Substitutions in a minibinder against a Rhodobacterales coiled coil domain-containing protein

The target was a coiled coil domain-containing protein from Rhodobacterales.

Target sequence: MDKETYQKKLHAQLDQWKAEIDKLQAQSREASADMQIKYQDQIKELREKRAEMAAEYDKIEAASIEAWKDFKTGADEAWDNMSKAMKSAWGRFG

Starting binder sequence: SSKKKLKKIGKKVEKALKKNAKLKMPIQKKILAKGLAMDLIILGPALKEKKSDKERQRVLKKMEEAVANAEKKIEKQKAEEEAAAQ

Predicted structure:
């Protein structure tokens, strides 16, 4: 995979996270006033995580093109277990 | 070893997500699962890169912290739901 395609996938992932966070915020408006306060704090944390990850993606983009290529070719059993768990986390509640 | 740590982390993630799926509040389930997934997704490629042992252990520690924080939040939410059901 070339650098431009890798960068597009990362930006698409960040856009997807933003859209999912916005959806959660919209859904939270149907909750009670007390629960809305709790959800707003938690949603703010998700937005902050996304912002931090955008900054980390920029660093990884510069240093990690080879690491991304190795991601597809060099997985071991332990990494495969982690990858399955992460995919389940996104798919189950997405 | 790094291999053993990563396998343990993956098992803990699966276990945490199974507990999270049993929570009854739909919005809370989504928030907790996505928070954990966000913490872990970027760390995977960084771990697969050929790095010094020091940097590899730093990434694994961040993964462990992410899972531990998610476990704490899920257990707190479960306890709140159990107390509300009394």
């Amino acid at each position: 995979m070339d650098k431009e395609t890798y960068q597009k996938k990362l930006h698409a992932q960040l856009d997807q996270w933003k859209a999912e966070i916005d959806k959660l915020q919209a859904q939270s408006r149907e909750a009670s006033a007390d629960m809305q306060i709790k959800y707003q704090d938690q949603i703010k944390e998700l937005r902050e995580k996304r912002a931090e990850m955008a900054a980390e993606y920029d660093k990884i983009e510069a240093a990690s093109i080879e690491a991304w290529k190795d991601f597809k070719t060099g997985a071991d059993e332990a990494w495969d277990n982690m990858s399955k768990a992460m995919k389940s986390a996104w798919g189950r509640f997405g | 070893s790094s291999k053993k740590k990563l396998k343990k982390i993956g098992k803990k993630v699966e276990k945490a997500l199974k507990k999270n799926a049993k929570l009854k509040m739909p919005i809370q389930k989504k928030i907790l699962a996505k928070g954990l997934a966000m913490d872990l997704i970027i760390l995977g490629p960084a771990l697969k890169e050929k790095k010094s042992d020091k940097e590899r252990q730093r990434v694994l520690k961040k993964m462990e912290e992410a899972v531990a924080n998610a476990e704490k939040k899920i257990e707190k939410q479960k306890a709140e739901e159990e107390a509300a059901a009394q």

All structures and binding outcomes described here were predicted by computation, and none was measured in an experiment.

The first variant changed Asp39 to Tyr in binder helix 2, and the prediction was a loss of affinity relative to the parent, meaning the best design so far. Asp39 had formed a salt bridge with target Lys49. With tyrosine, the binder could not be placed reliably on the target, which suggested that the lost charge pair had helped to position it.

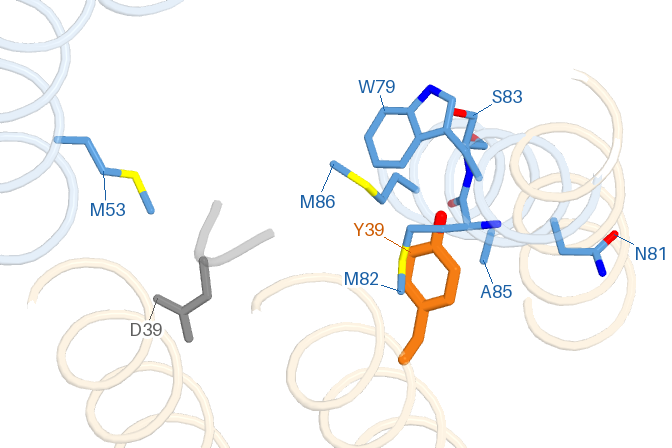
Asp39 to Tyr overlaid on the parent's pose, with the old side chain gray, the new one orange, and target residues including Met53, Trp79 and Met82 blue. These views use one predicted model apiece and draw its polar contacts as dashes; the text goes by what most predictions agree on, which may be fewer bonds.

Lys30 to Ile, also in helix 2, amounted to a downgrade in predicted binding. The lysine had rested against target Leu24 and hydrogen-bonded to target Gln27. Isoleucine offered hydrocarbon surface without the same reach or polar tip, but the variant's binding geometry was too uncertain to show which mattered.

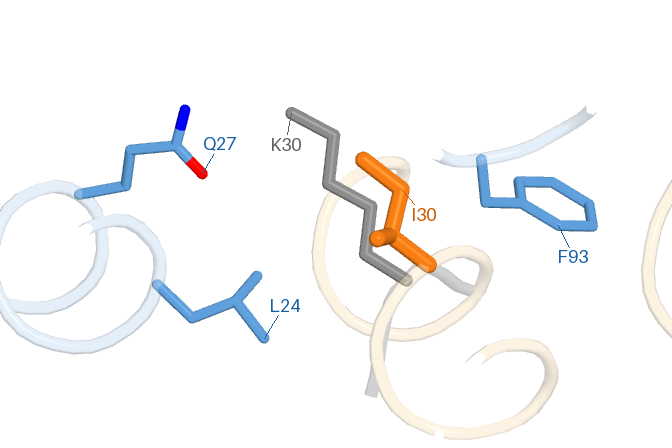
Lys30 to Ile overlaid on the parent's pose, with target Leu24, Gln27 and Phe93.

When it came to Ile31 to Tyr in helix 2, modelled binding stayed about where it was. Tyrosine kept the isoleucine's contacts with target Gln42 and Leu46 and added a hydrogen bond to target Glu45. The site evidently had room for a ring, but the extra bond brought no clear benefit, and Ile31 was retained.

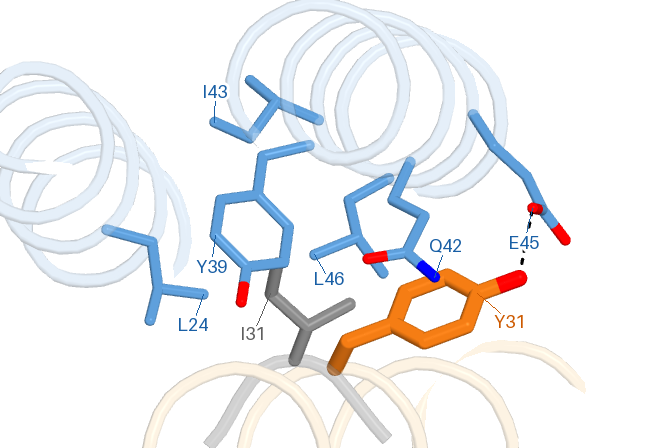
Ile31 to Tyr, with target residues including Gln42, Glu45 and Leu46.

Ala46 to Lys in helix 2 was predicted to favor complex formation by a wide margin. Alanine had made no consistent contact, whereas the longer lysine reached target Glu56. A positive charge near this residue and target Glu52 plausibly explained the gain, which came even though binder Ile31 lost contact with target Leu46. This variant became the parent.

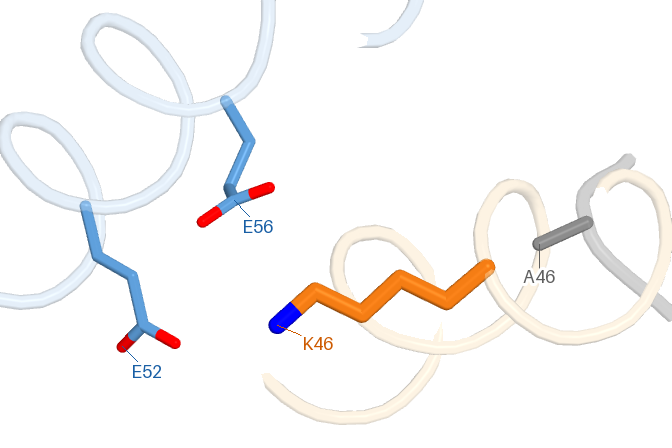
Ala46 to Lys, with target Glu52 and Glu56.

Computed binding after Lys3 to Leu, near the start of helix 1, was essentially the same. Lysine had only grazed target Ala78, and leucine merely brushed target Gly74 and Ala78. The position seemed too peripheral for this exchange to matter, and the parent was kept.

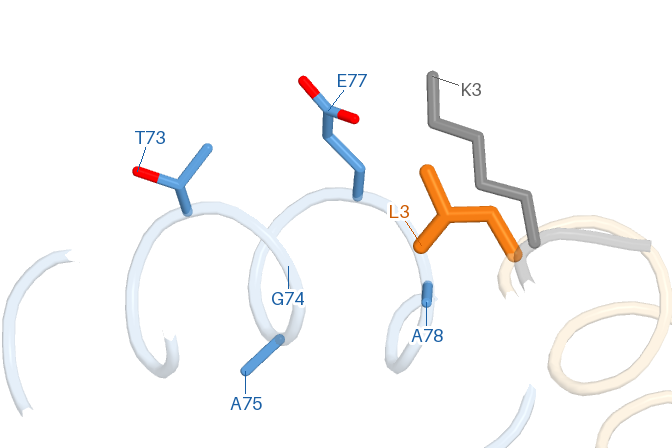
Lys3 to Leu, with target residues including Gly74, Glu77 and Ala78.

For Lys30 to His, the predicted result was a large loss of affinity. Histidine lay against target Leu24 and Phe93, just as lysine did in the current parent, so local packing did not explain the drop. Elsewhere, binder Leu6 lost contact with target Met82, and binder Gln28 lost its hydrogen bond to target Lys38. The shorter, mostly uncharged ring may have altered how the binder sat.

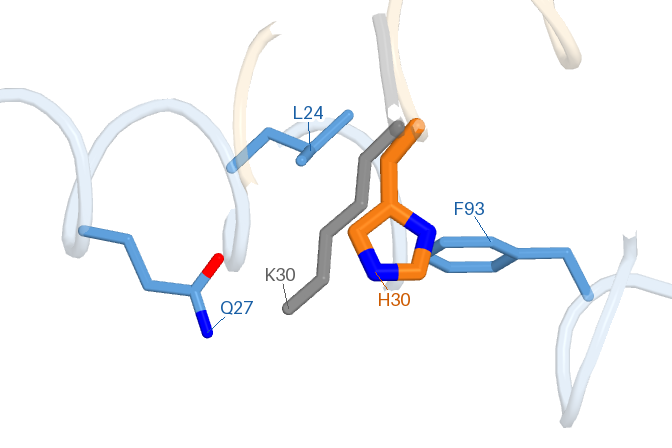
Lys30 to His, with target Leu24, Gln27 and Phe93.

Ile31 to Asn represented a severe downgrade in modelled binding. Isoleucine had nestled among target Leu24, Tyr39 and Gln42, while the asparagine variant had no well-defined bound arrangement. Since tyrosine had been tolerated here, the position appeared to need a sizeable nonpolar surface more than one exact shape, and a small polar amide could not supply it.

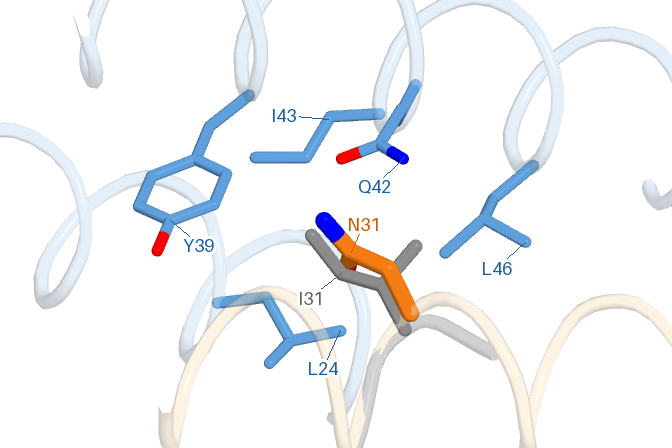
Ile31 to Asn overlaid on the parent's pose, with target residues including Leu24, Tyr39 and Gln42.

With Gln28 to Asp, early in helix 2, predicted binding got worse. Glutamine had hydrogen-bonded to target Lys38 and Gln42. Aspartate formed a salt bridge with target Lys38 and a hydrogen bond to target Tyr39, but gave up the bond to Gln42. The new charge pair was apparently a poor trade for a longer amide able both to donate and to accept hydrogen bonds.

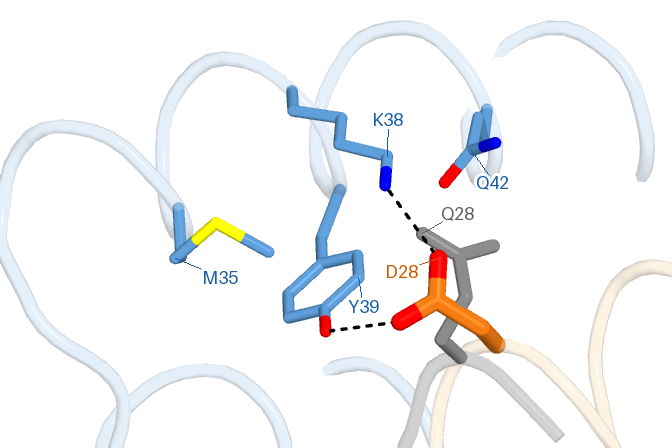
Gln28 to Asp, with target Met35, Lys38, Tyr39 and Gln42.

Ala37 to Gln in helix 2 was expected to favor complex formation. Alanine had touched target Trp90, and glutamine kept that contact while extending to target Met86. That methionine also gained a contact with binder Leu17 and lost one with binder Ile41. The longer side chain probably filled space that a methyl group had left open. The substitution joined Lys46 in the new parent.

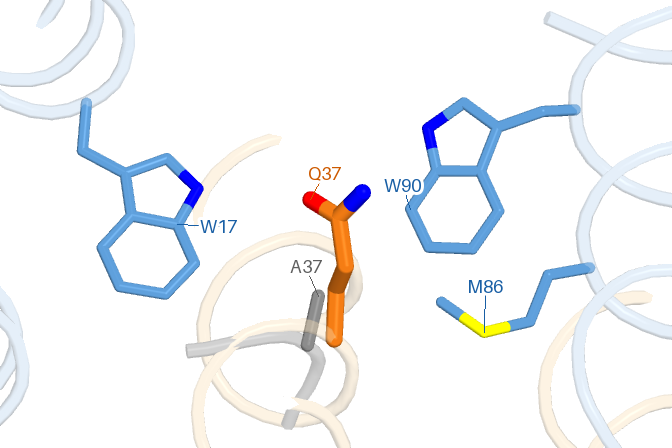
Ala37 to Gln, with target Trp17, Met86 and Trp90.

Predicted binding after Lys30 to Trp was far weaker. The parent's lysine lay along target Leu24, but no dependable model of the complex emerged with tryptophan. A branched aliphatic residue, a small ring and a large ring had now all fallen short here, pointing to a preference for lysine's flexibility, its charge, or both.

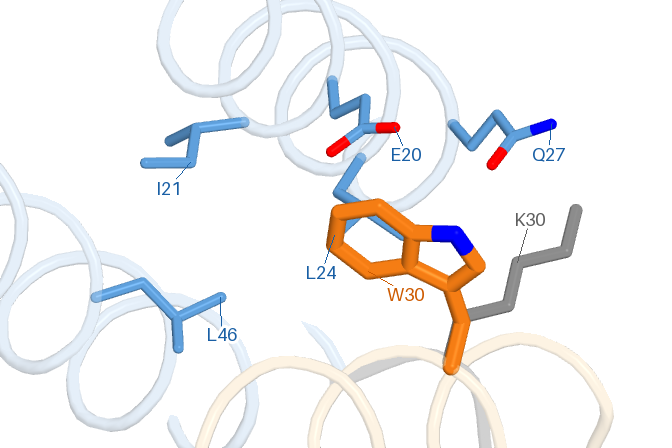
Lys30 to Trp overlaid on the parent's pose, with target residues including Glu20, Leu24 and Gln27.

The computed verdict on Met38 to Ile, in the middle of helix 2, was a loss of affinity. Methionine had reached Trp17, Leu46, Lys49 and Arg50 of the target, and isoleucine retained only Trp17 and Lys49. Although both side chains were hydrophobic, the shorter, branched one seemed unable to span the site.

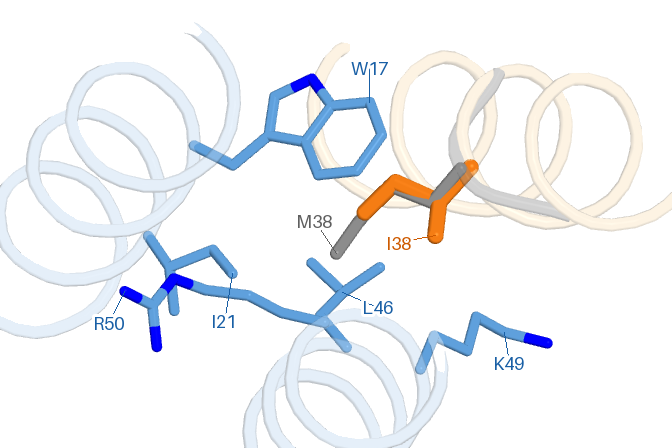
Met38 to Ile, with target Trp17, Ile21, Leu46, Lys49 and Arg50.

Lys48 to Ile, near the end of helix 2, counted as a major downgrade in predicted binding. Lysine had lain against target Asp70 and Gly74, whereas isoleucine met target Phe71. The binder shifted, and its Lys46 lost a salt bridge with target Glu56. Removing a long, positive side chain beside an acidic residue may therefore have cost interactions beyond the substituted position.

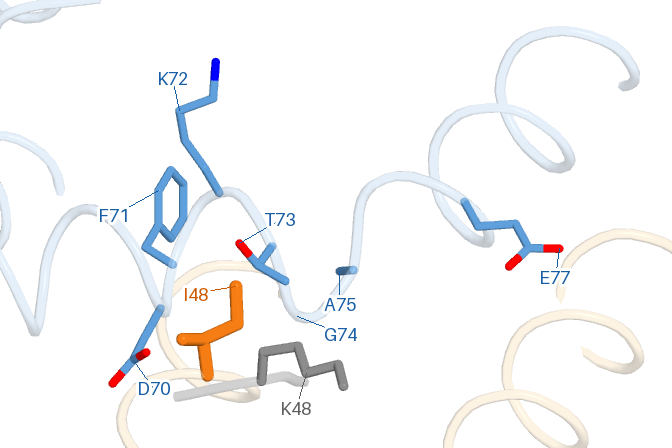
Lys48 to Ile, with target residues including Asp70, Phe71 and Gly74.

In the case of Gln28 to Phe, modelled binding declined. The ring pressed against target Lys38, Tyr39 and Gln42, the same neighbors that glutamine had, but could not reproduce the hydrogen bonds to Lys38 and Gln42. Packing alone seemed insufficient at this polar patch.

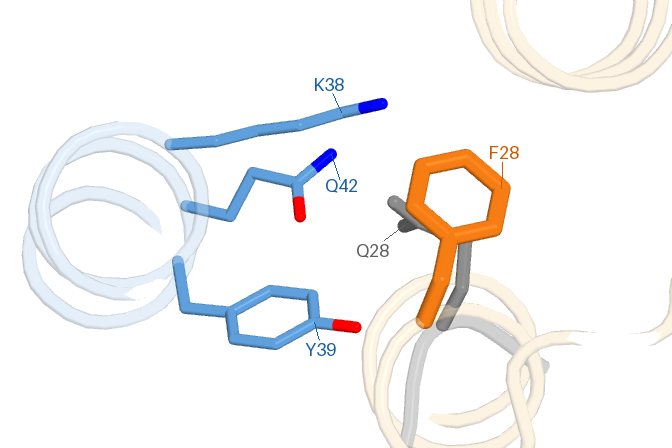
Gln28 to Phe, with target Lys38, Tyr39 and Gln42.

Gln77 to Trp, in helix 3, was predicted to disfavor complex formation. Glutamine had hydrogen-bonded to target Lys38, while tryptophan leaned on target Met35 instead. Binder Gln28 also lost its bond to Lys38, so the bulky ring probably disrupted a polar network that was worth more than the new hydrophobic contact.

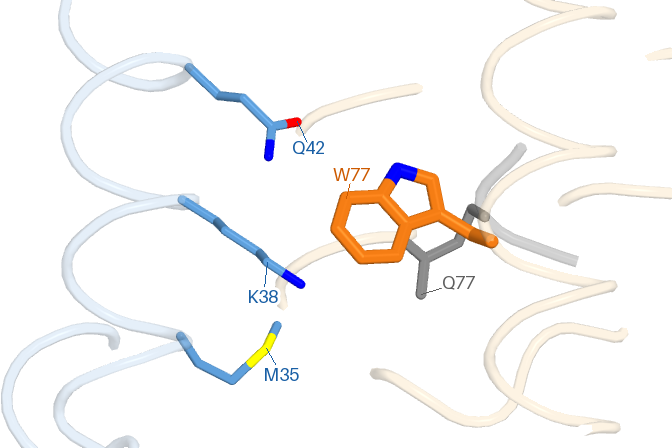
Gln77 to Trp, with target Met35, Lys38 and Gln42.

Computed binding after Pro45 to Ser, in helix 2, was stronger. Proline had sat against target Phe71 and Ala75, while serine only skimmed target Tyr6, Met53, Glu56 and Phe71, so its own contacts did not account for the gain. Among the changes elsewhere, binder Leu17 reached target Phe93, binder Lys48 reached target Trp79, and binder Lys46 moved its salt bridge from target Glu56 to Glu52. Removing proline, which lacks a backbone hydrogen-bond donor, may have let the helix settle differently. This variant became the parent.

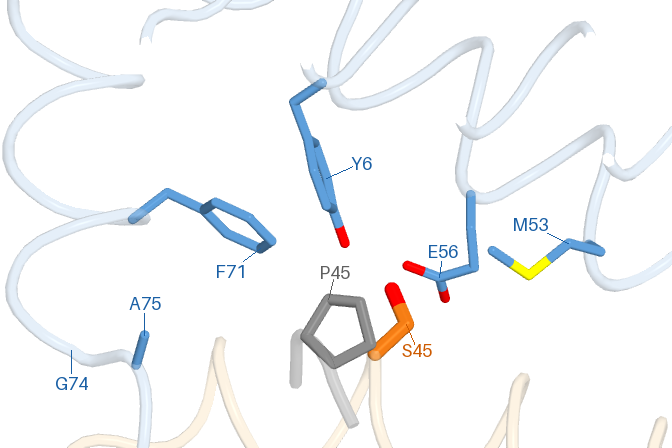
Pro45 to Ser, with target Tyr6, Met53, Glu56, Phe71, Gly74 and Ala75.

The prediction for Asp39 to Ser was a steep fall in affinity. Aspartate had still been paired with target Lys49, and with serine the binder's placement became uncertain. Because a small neutral residue and the much larger tyrosine had both done poorly, the missing negative charge was a likelier cause than size.

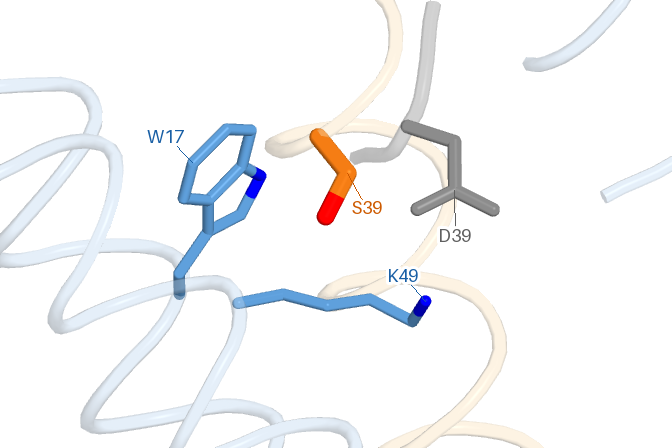
Asp39 to Ser overlaid on the parent's pose, with target Trp17 and Lys49.

Lys34 to His in helix 2 was a step down in expected binding. Histidine still touched target Glu20 but did not preserve the lysine's salt bridge, presumably because it was shorter and largely neutral. Binder Lys30 also came close to the like charge of target Lys23, and binder Met38 lost contact with target Arg50, either of which may have added to the cost.

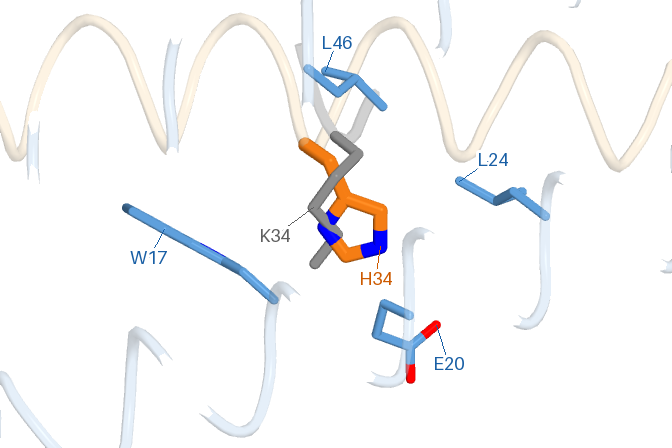
Lys34 to His, with target Trp17, Glu20, Leu24 and Leu46.

As for Gln28 to Trp, predicted binding got much worse. The hydrogen bonds to target Lys38 and Gln42 disappeared, leaving only a glancing contact with target Tyr39. The binder moved, and its helix 1 lost contacts with target Ala78 and Phe93. Like aspartate and phenylalanine, tryptophan failed to bond to target Gln42, and its bulk probably compounded the loss.

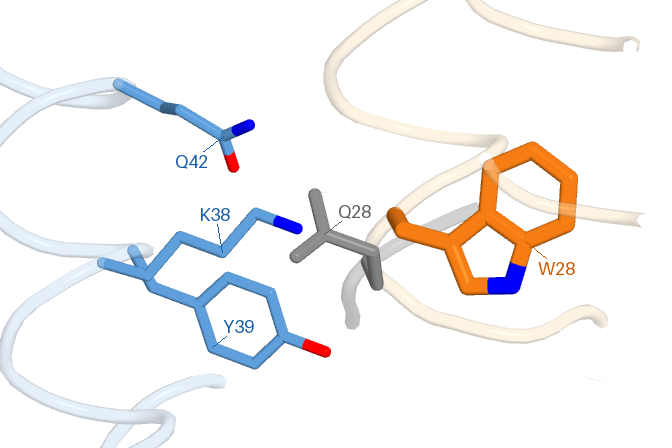
Gln28 to Trp, with target Lys38, Tyr39 and Gln42.

The best design overall combined Ala37 to Gln, Pro45 to Ser and Ala46 to Lys. It was predicted to bind far better than the starting design, and its interface was modelled with confidence.

Final binder sequence: SSKKKLKKIGKKVEKALKKNAKLKMPIQKKILAKGLQMDLIILGSKLKEKKSDKERQRVLKKMEEAVANAEKKIEKQKAEEEAAAQ

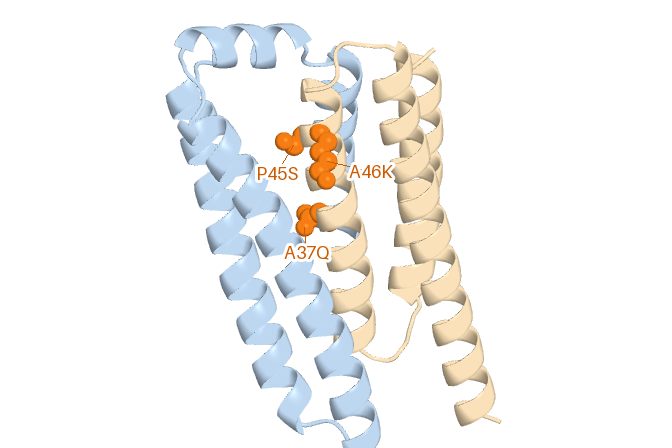
The whole final complex, with the target pale blue, the binder pale orange, and the substituted binder side chains Gln37, Ser45 and Lys46 as orange spheres.

Taken together, the predictions favored a binder whose helix 2 matched the charges along the target. Binder Lys34 paired with target Glu20, binder Asp39 with target Lys49, and binder Lys46 with the acidic patch at target Glu52 and Glu56. Lysine was also preferred at binder position 30, against target Leu24, and at position 48, which ended beside target Trp79 and Asp80. Around target Lys38 and Gln42, the favored residues were hydrogen-bonding glutamines at binder positions 28 and 77.

For packing, the predictions favored a substantial nonpolar surface at binder position 31, a long, flexible methionine at 38 and glutamine over alanine at 37, along with serine over proline at 45. Binder Leu6, Ile9, Val13 and Leu17 covered a hydrophobic stretch of the target from Ala78 to Phe93, although no variant tested them. The changes to avoid were removing the paired charges, replacing Lys30, putting aromatic rings in place of Gln28 or Gln77, shortening Gln28 or Met38, and making position 31 small and polar.